# Substitutions in a minibinder against an Alphaproteobacteria toxin

The target is a toxin from Alphaproteobacteria bacterium.

Target sequence: MTKFNVIVSPRAKRDLKDIYAYTLQSWGEKKADSYLSNIKTSFLQLLDNPKIGRERLDVQSNLRSLHVEKHVIFYKINDSVIYVLGVLHCRMDVMNYFPSSRE

Starting binder sequence: QEEYSEWSREDISNFLALIQGMHRALRKGGSPEEIGDFLGEIRKALRKKFSPEETLEFFSELARRLRRLRKKQ

A model of the two together, with the target as the first chain:
Amino acid sequence: MTKFNVIVSPRAKRDLKDIYAYTLQSWGEKKADSYLSNIKTSFLQLLDNPKIGRERLDVQSNLRSLHVEKHVIFYKINDSVIYVLGVLHCRMDVMNYFPSSRE
Amino acid sequence: QEEYSEWSREDISNFLALIQGMHRALRKGGSPEEIGDFLGEIRKALRKKFSPEETLEFFSELARRLRRLRKKQ
């Protein structure tokens, strides 16, 4: 079976930490447990079938997104590598996160 | 400090499972030993993928959340 290598950007690492912090604000509640379970399931599904995410040609070529709860995973596929570029809260303006090529 | 990081499917699965397990243990009133074991495993997993500074920030946030939970009880 072909397995994808996953590369997580520095921003995506911070986003993953922030997702955990977001769910911990409801520490001890069943909703937080379900939220984390859904995020985990969606990441694993993405890794098994990277093309399940929607193409986001409105933002960048080769960019895909997958909605999970109140977050959206942004990633690209290149050969056998999945580049996770960010995991943004759904209320954030994606154009502010993926601006045109500038510093 | 900020680096691209290679994660396997199992790295992602294990990381999220450990966090979920600790959350469930806290919700059910797990013993201090049980919680400590999860914290130790989470620290190990974080150190594999995150810098020392990123790991410290995570545990600082965790400690703040645990204090809040204890105040409600």

All interfaces are generated by a model, and their binding effects are predicted rather than measured.

## The contact faces of helices 1 and 3

S13T+I19M on the binder leaves predicted binding flat against the parent, here the starting design. In helix 1, T13 packs against target K40 and L44, which serine only grazes, while M19 rests on target Y20 as isoleucine does. The added packing brings no evident benefit, and neither substitution is kept.

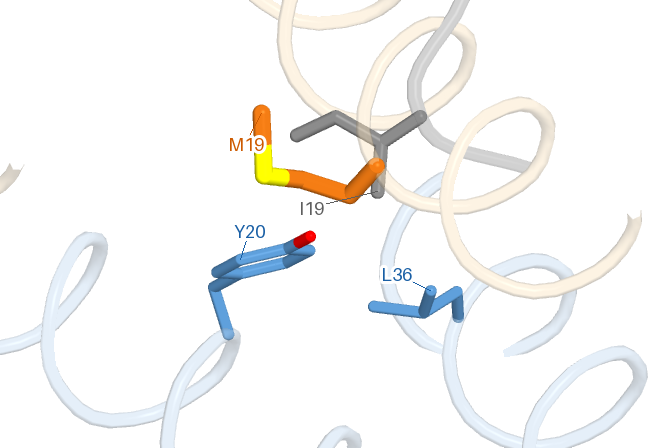
Binder I19M beside target Y20 and L36, with the old side chain gray, the new one orange and target residues blue. In every panel, a dashed line is a polar contact in that particular model; some don't hold up in repeat predictions, and the text doesn't count them.

The predicted affinity of E61D is unaltered. Both acidic side chains at this helix 3 position only brush target A21, so shortening the residue probably has little to disturb. The parent is retained.

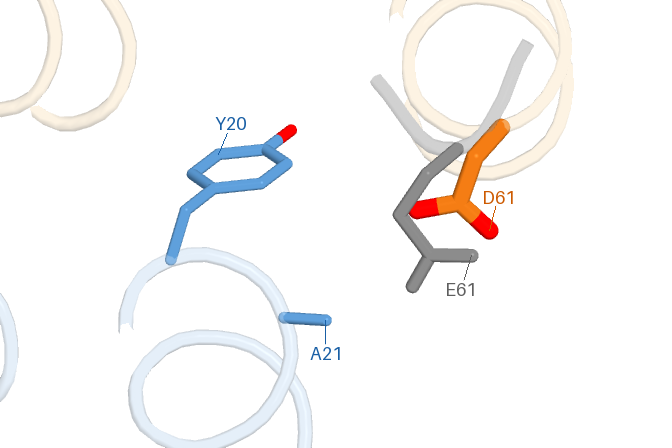
Binder E61D near target Y20 and A21.

Relative to the parent, L16F+P32A+R65L is predicted to favor complex formation. In helix 1, binder L16 packs on target K40, whereas the larger F16 also reaches target L36 and I39, a hydrophobic surface suited to an aromatic ring. In helix 3, L65 stays on target L24 but gives up arginine's contact with target Q25 and its hydrogen bond to the target A21 backbone. Position 32 in helix 2 makes no lasting contact before or after. Better nonpolar packing is a plausible cause, although no substitution is isolated. This mutant becomes the parent.

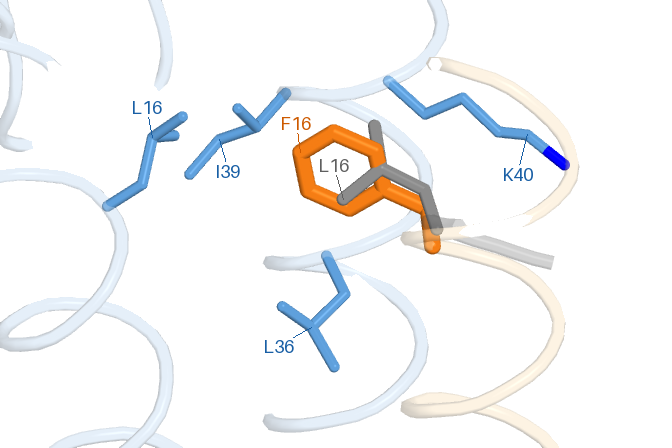
Binder L16F among target L16, L36, I39 and K40.

R9F+F50W+F58Q on the binder lowers predicted binding. In helix 1, F9 lies against target L44 and L47 but cannot form arginine's salt bridge to target D48. Loop residue W50 loses most of phenylalanine's contact with target K13. In helix 3, Q58 hydrogen-bonds to target K17 in place of aromatic packing on target K17 and Y20. Any of these losses could be responsible, and the mutant is dropped.

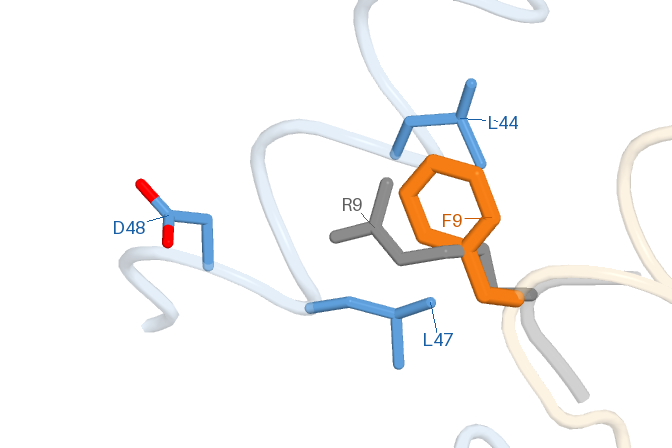
Binder R9F beside target L44, L47 and D48.

For M22V+F50R+L69V, modelled affinity is essentially unchanged. V22 in helix 1 loses contact with target Y20, and loop residue R50 with target K13. Near the end of helix 3, V69 touches target L24 and Q25, where leucine touches target L24 and W27. New packing elsewhere, including binder W7 on target K13, may compensate. The parent stays.

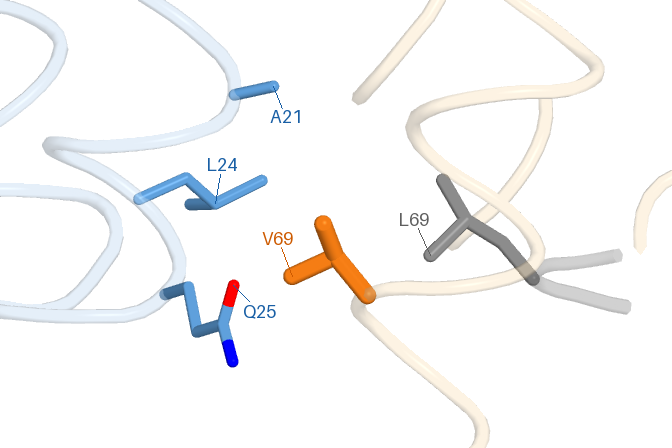
Binder L69V near target A21, L24 and Q25, with the old binder laid onto the new pose.

Relative to the parent, L69F seems to leave modelled complex formation unaffected. The ring keeps the contact with target W27 but not with target L24, and binder L26 also leaves target W27. Extra bulk at this end of helix 3 apparently offers no net advantage, so leucine remains.

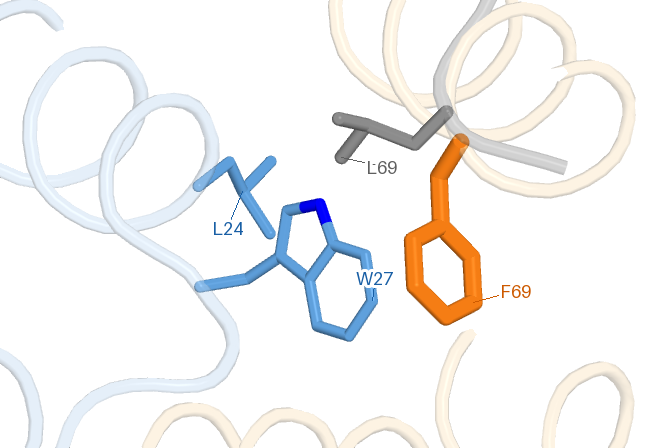
Binder L69F beside target L24 and W27.

F16L+L65R on the binder brings predicted binding down. Restoring leucine in helix 1 removes the packing on target L36 and I39, while R65 in helix 3 touches target L24 and Q25. Because A32 is still present, the earlier gain probably depends on F16, L65 or both. Both are retained.

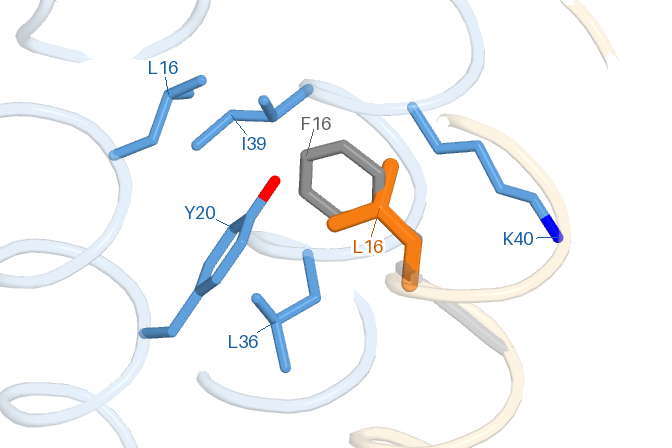
Binder F16L among target L16, Y20, L36, I39 and K40.

The predicted affinity of L62I is improved. This helix 3 residue keeps its packing on target Y20 and loses that on target L24, which alone does not explain the gain. Elsewhere, binder E61 meets target A21, and binder R27 packs on target E29 and replaces binder R24 in a salt bridge with target D33. The β-branched side chain may subtly reseat the helices. L62I is carried forward.

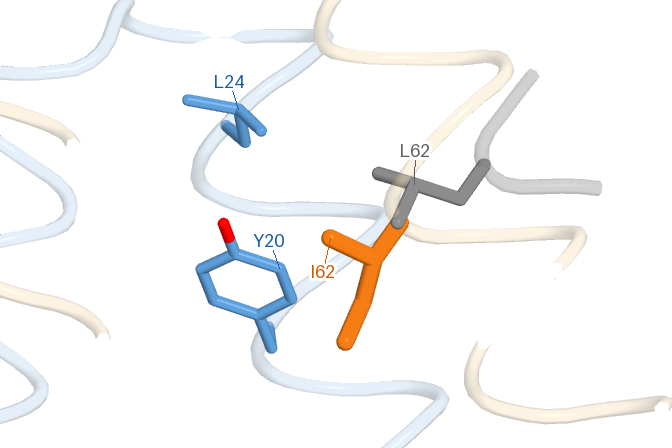
Binder L62I beside target Y20 and L24.

## The N-terminal loop and helix 3

Relative to the new parent, S5T is predicted to disfavor complex formation. Binder position 5 lies in a loop running along a target strand, and both residues form a main-chain hydrogen bond with target V8. Threonine, with its extra methyl group, also packs on target K13. These contacts do not account for the decline, and the substitution is discarded.

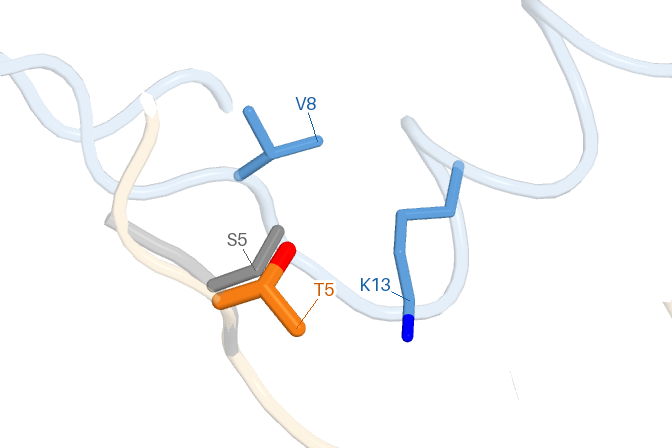
Binder S5T near target V8 and K13.

E2Y+S5F+E54L on the binder sharply lowers predicted binding. In the loop, Y2 gives up packing on target P10 and a salt bridge to target R14, while F5 loses the main-chain bond to target V8. In helix 3, L54 touches target K13 but cannot pair with its charge. Removing acidic partners from this basic patch may contribute, although the effects cannot be separated. The parent is kept.

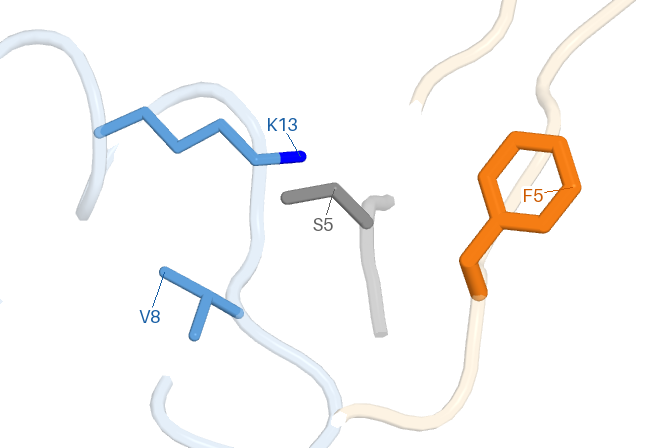
Binder S5F near target V8 and K13.

For S5E+L65R, computed affinity is severely compromised. E5 keeps the main-chain bond to target V8 and adds a salt bridge to target K13. R65, however, only skims target A21, whereas leucine in this parent packs on target A21, L24 and Q25. The result fits a preference for a nonpolar residue at binder position 65, but a cost from E5 cannot be excluded. Neither is adopted.

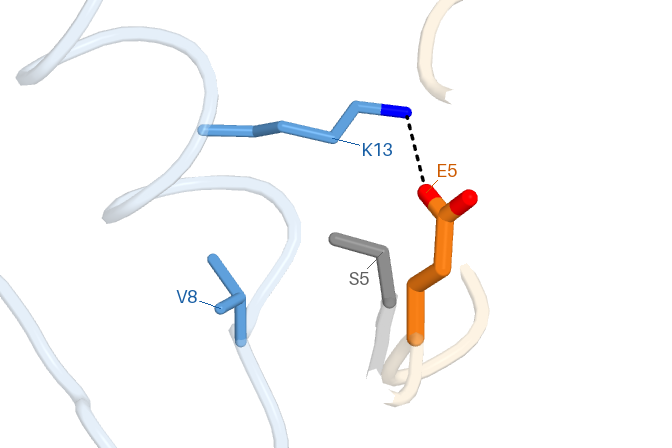
Binder S5E near target V8 and K13.

Relative to the parent, E3A+S5L+I62K is expected to disfavor complex formation. In the loop, A3 loses a backbone hydrogen bond to target K13, and L5 loses the one to target V8. In helix 3, K62 no longer packs on target Y20 or holds any other target residue. A charge probably suits this hydrophobic site poorly, though the loop changes may also matter. The parent stands.

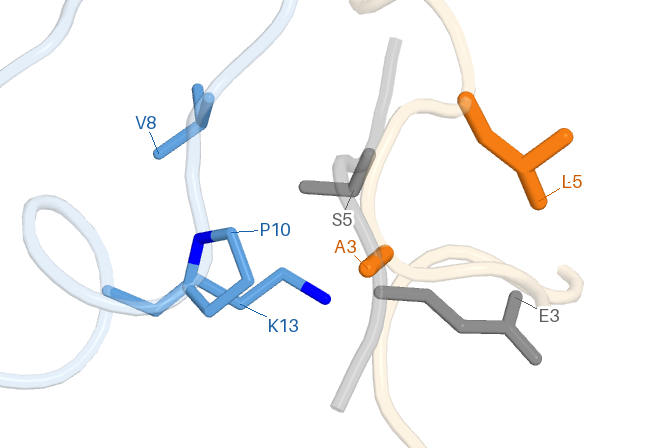
Binder S5L and E3A near target V8, P10 and K13.

## Helix 1 and the adjoining loop

F16V+M22R on the binder greatly reduces predicted binding. In the parent's helix 1, F16 sits against target L36, I39, K40 and F43, and M22 lightly touches target Y20. The mutant cannot be placed reliably on the target, so its contacts are unknown. Valine may be too small to cover the hydrophobic patch, and the new charge at position 22 could add to the cost. The mutant is dropped.

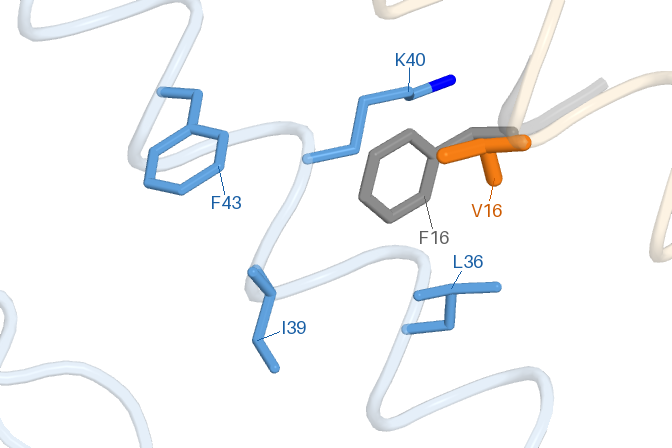
Binder F16V with target L36, I39, K40 and F43.

The modelled affinity of I19M+K28R is improved. In helix 1, M19 packs on target Y20 and L36 just as isoleucine does, and position 28 has no persistent target contact with either side chain. Nearby, binder H23 gains a hydrogen bond to target T23 and packing on target W27, which suggests an indirect adjustment. I19M gives no gain alongside S13T in the starting design, so the benefit cannot be assigned to methionine alone. Both substitutions enter the parent.

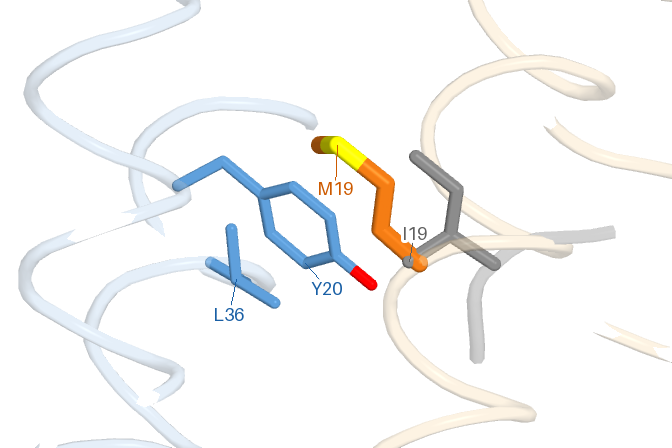
Binder I19M beside target Y20 and L36.

Relative to this parent, Y4A+H23K seems to leave predicted complex formation unaffected. Loop residue A4 loses most of tyrosine's packing on target I7, S9 and P10. In helix 1, K23 gives up histidine's contacts with target L24, W27 and L36, but hydrogen-bonds to the target T23 backbone and forms a salt bridge with target D33. Gains and losses may cancel, and the parent is retained.

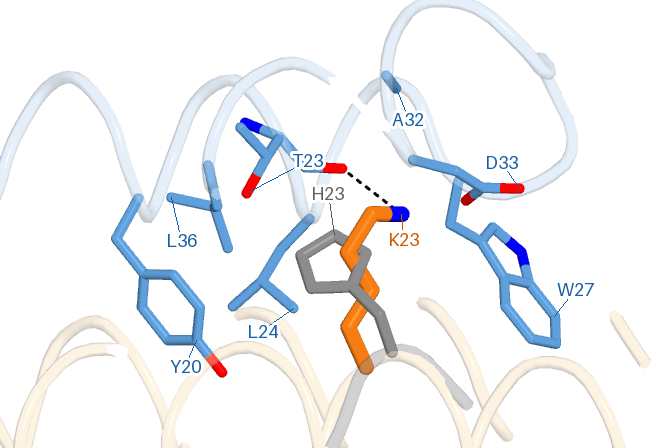
Binder H23K among target T23, L24, W27, A32, D33 and L36.

S5R+A17N on the binder raises predicted binding. In helix 1, N17 hydrogen-bonds to target K40, where alanine makes no lasting contact. Loop residue R5 loses the main-chain bond to target V8 and only grazes target V6 and I7. Binder E2 lets go of target P10 and R14, while binder W7 and I12 gain packing on target V6. The new hydrogen bond, the repacking or both may explain the gain, and the lost loop contacts are evidently dispensable here. Both substitutions are kept.

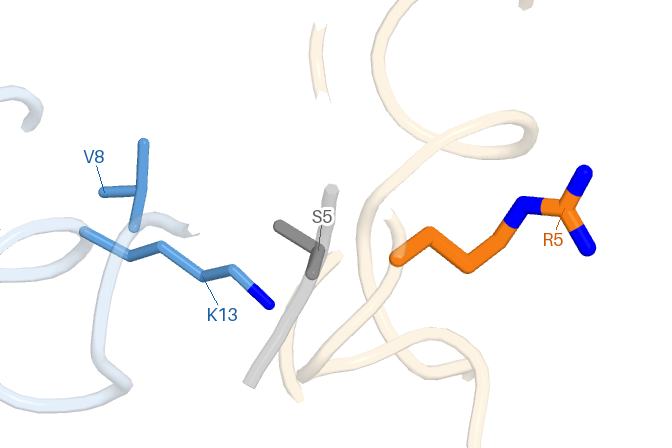
Binder S5R near target V8 and K13.

## The complete interface

The best design combines S5R+L16F+A17N+I19M+K28R+P32A+L62I+R65L. It is predicted to bind far better than the starting design, and its interface is modelled with confidence.

Final binder sequence: QEEYREWSREDISNFFNLMQGMHRALRRGGSAEEIGDFLGEIRKALRKKFSPEETLEFFSEIARLLRRLRKKQ

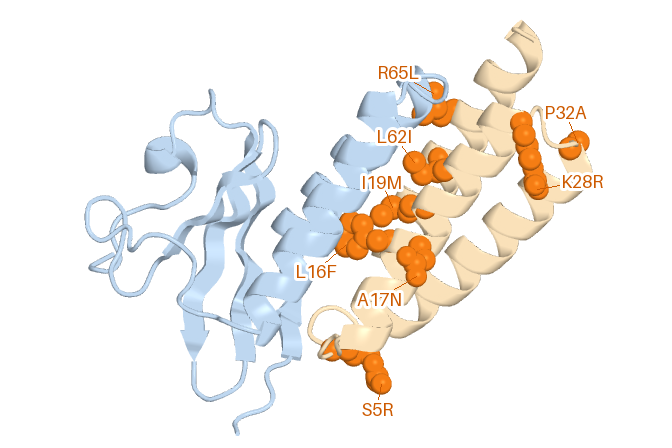
The final complex, with the target pale blue, the binder pale orange and side chains that differ from the start as orange spheres.

The predictions favor a binder that covers the target's helices with hydrophobic side chains. In helix 1, these are aromatic F16 on target I39, K40 and F43, aliphatic I12 on target V6, F43, L44 and L47, and M19 on target Y20 and L36. In helix 3, aromatic F58, β-branched I62 and nonpolar L65 cover the surface around target Y20, A21 and L24. Of the retained substitutions, only L62I shows its predicted benefit in isolation.

Around this core, the favored design supplies complementary polar groups. Binder R9 pairs with target D48, binder E54 and E61 pair with target K13 and K17, and the amides of binder N17 and Q20 hydrogen-bond to target K40. Binder W7 holds the loop against the target strand through packing and a main-chain bond to target V6.

The predictions argue against shrinking binder F16, placing polar or charged residues at binder positions 58, 62 or 65, and removing the charges of binder R9 or E54, although this evidence comes from combined substitutions. Binder positions 4, 23 and 69 appear more tolerant. Binder position 5 follows no simple size rule: the favored designs carry serine or arginine, threonine alone lowers predicted binding, and phenylalanine, glutamate and leucine occur only in disfavored combinations.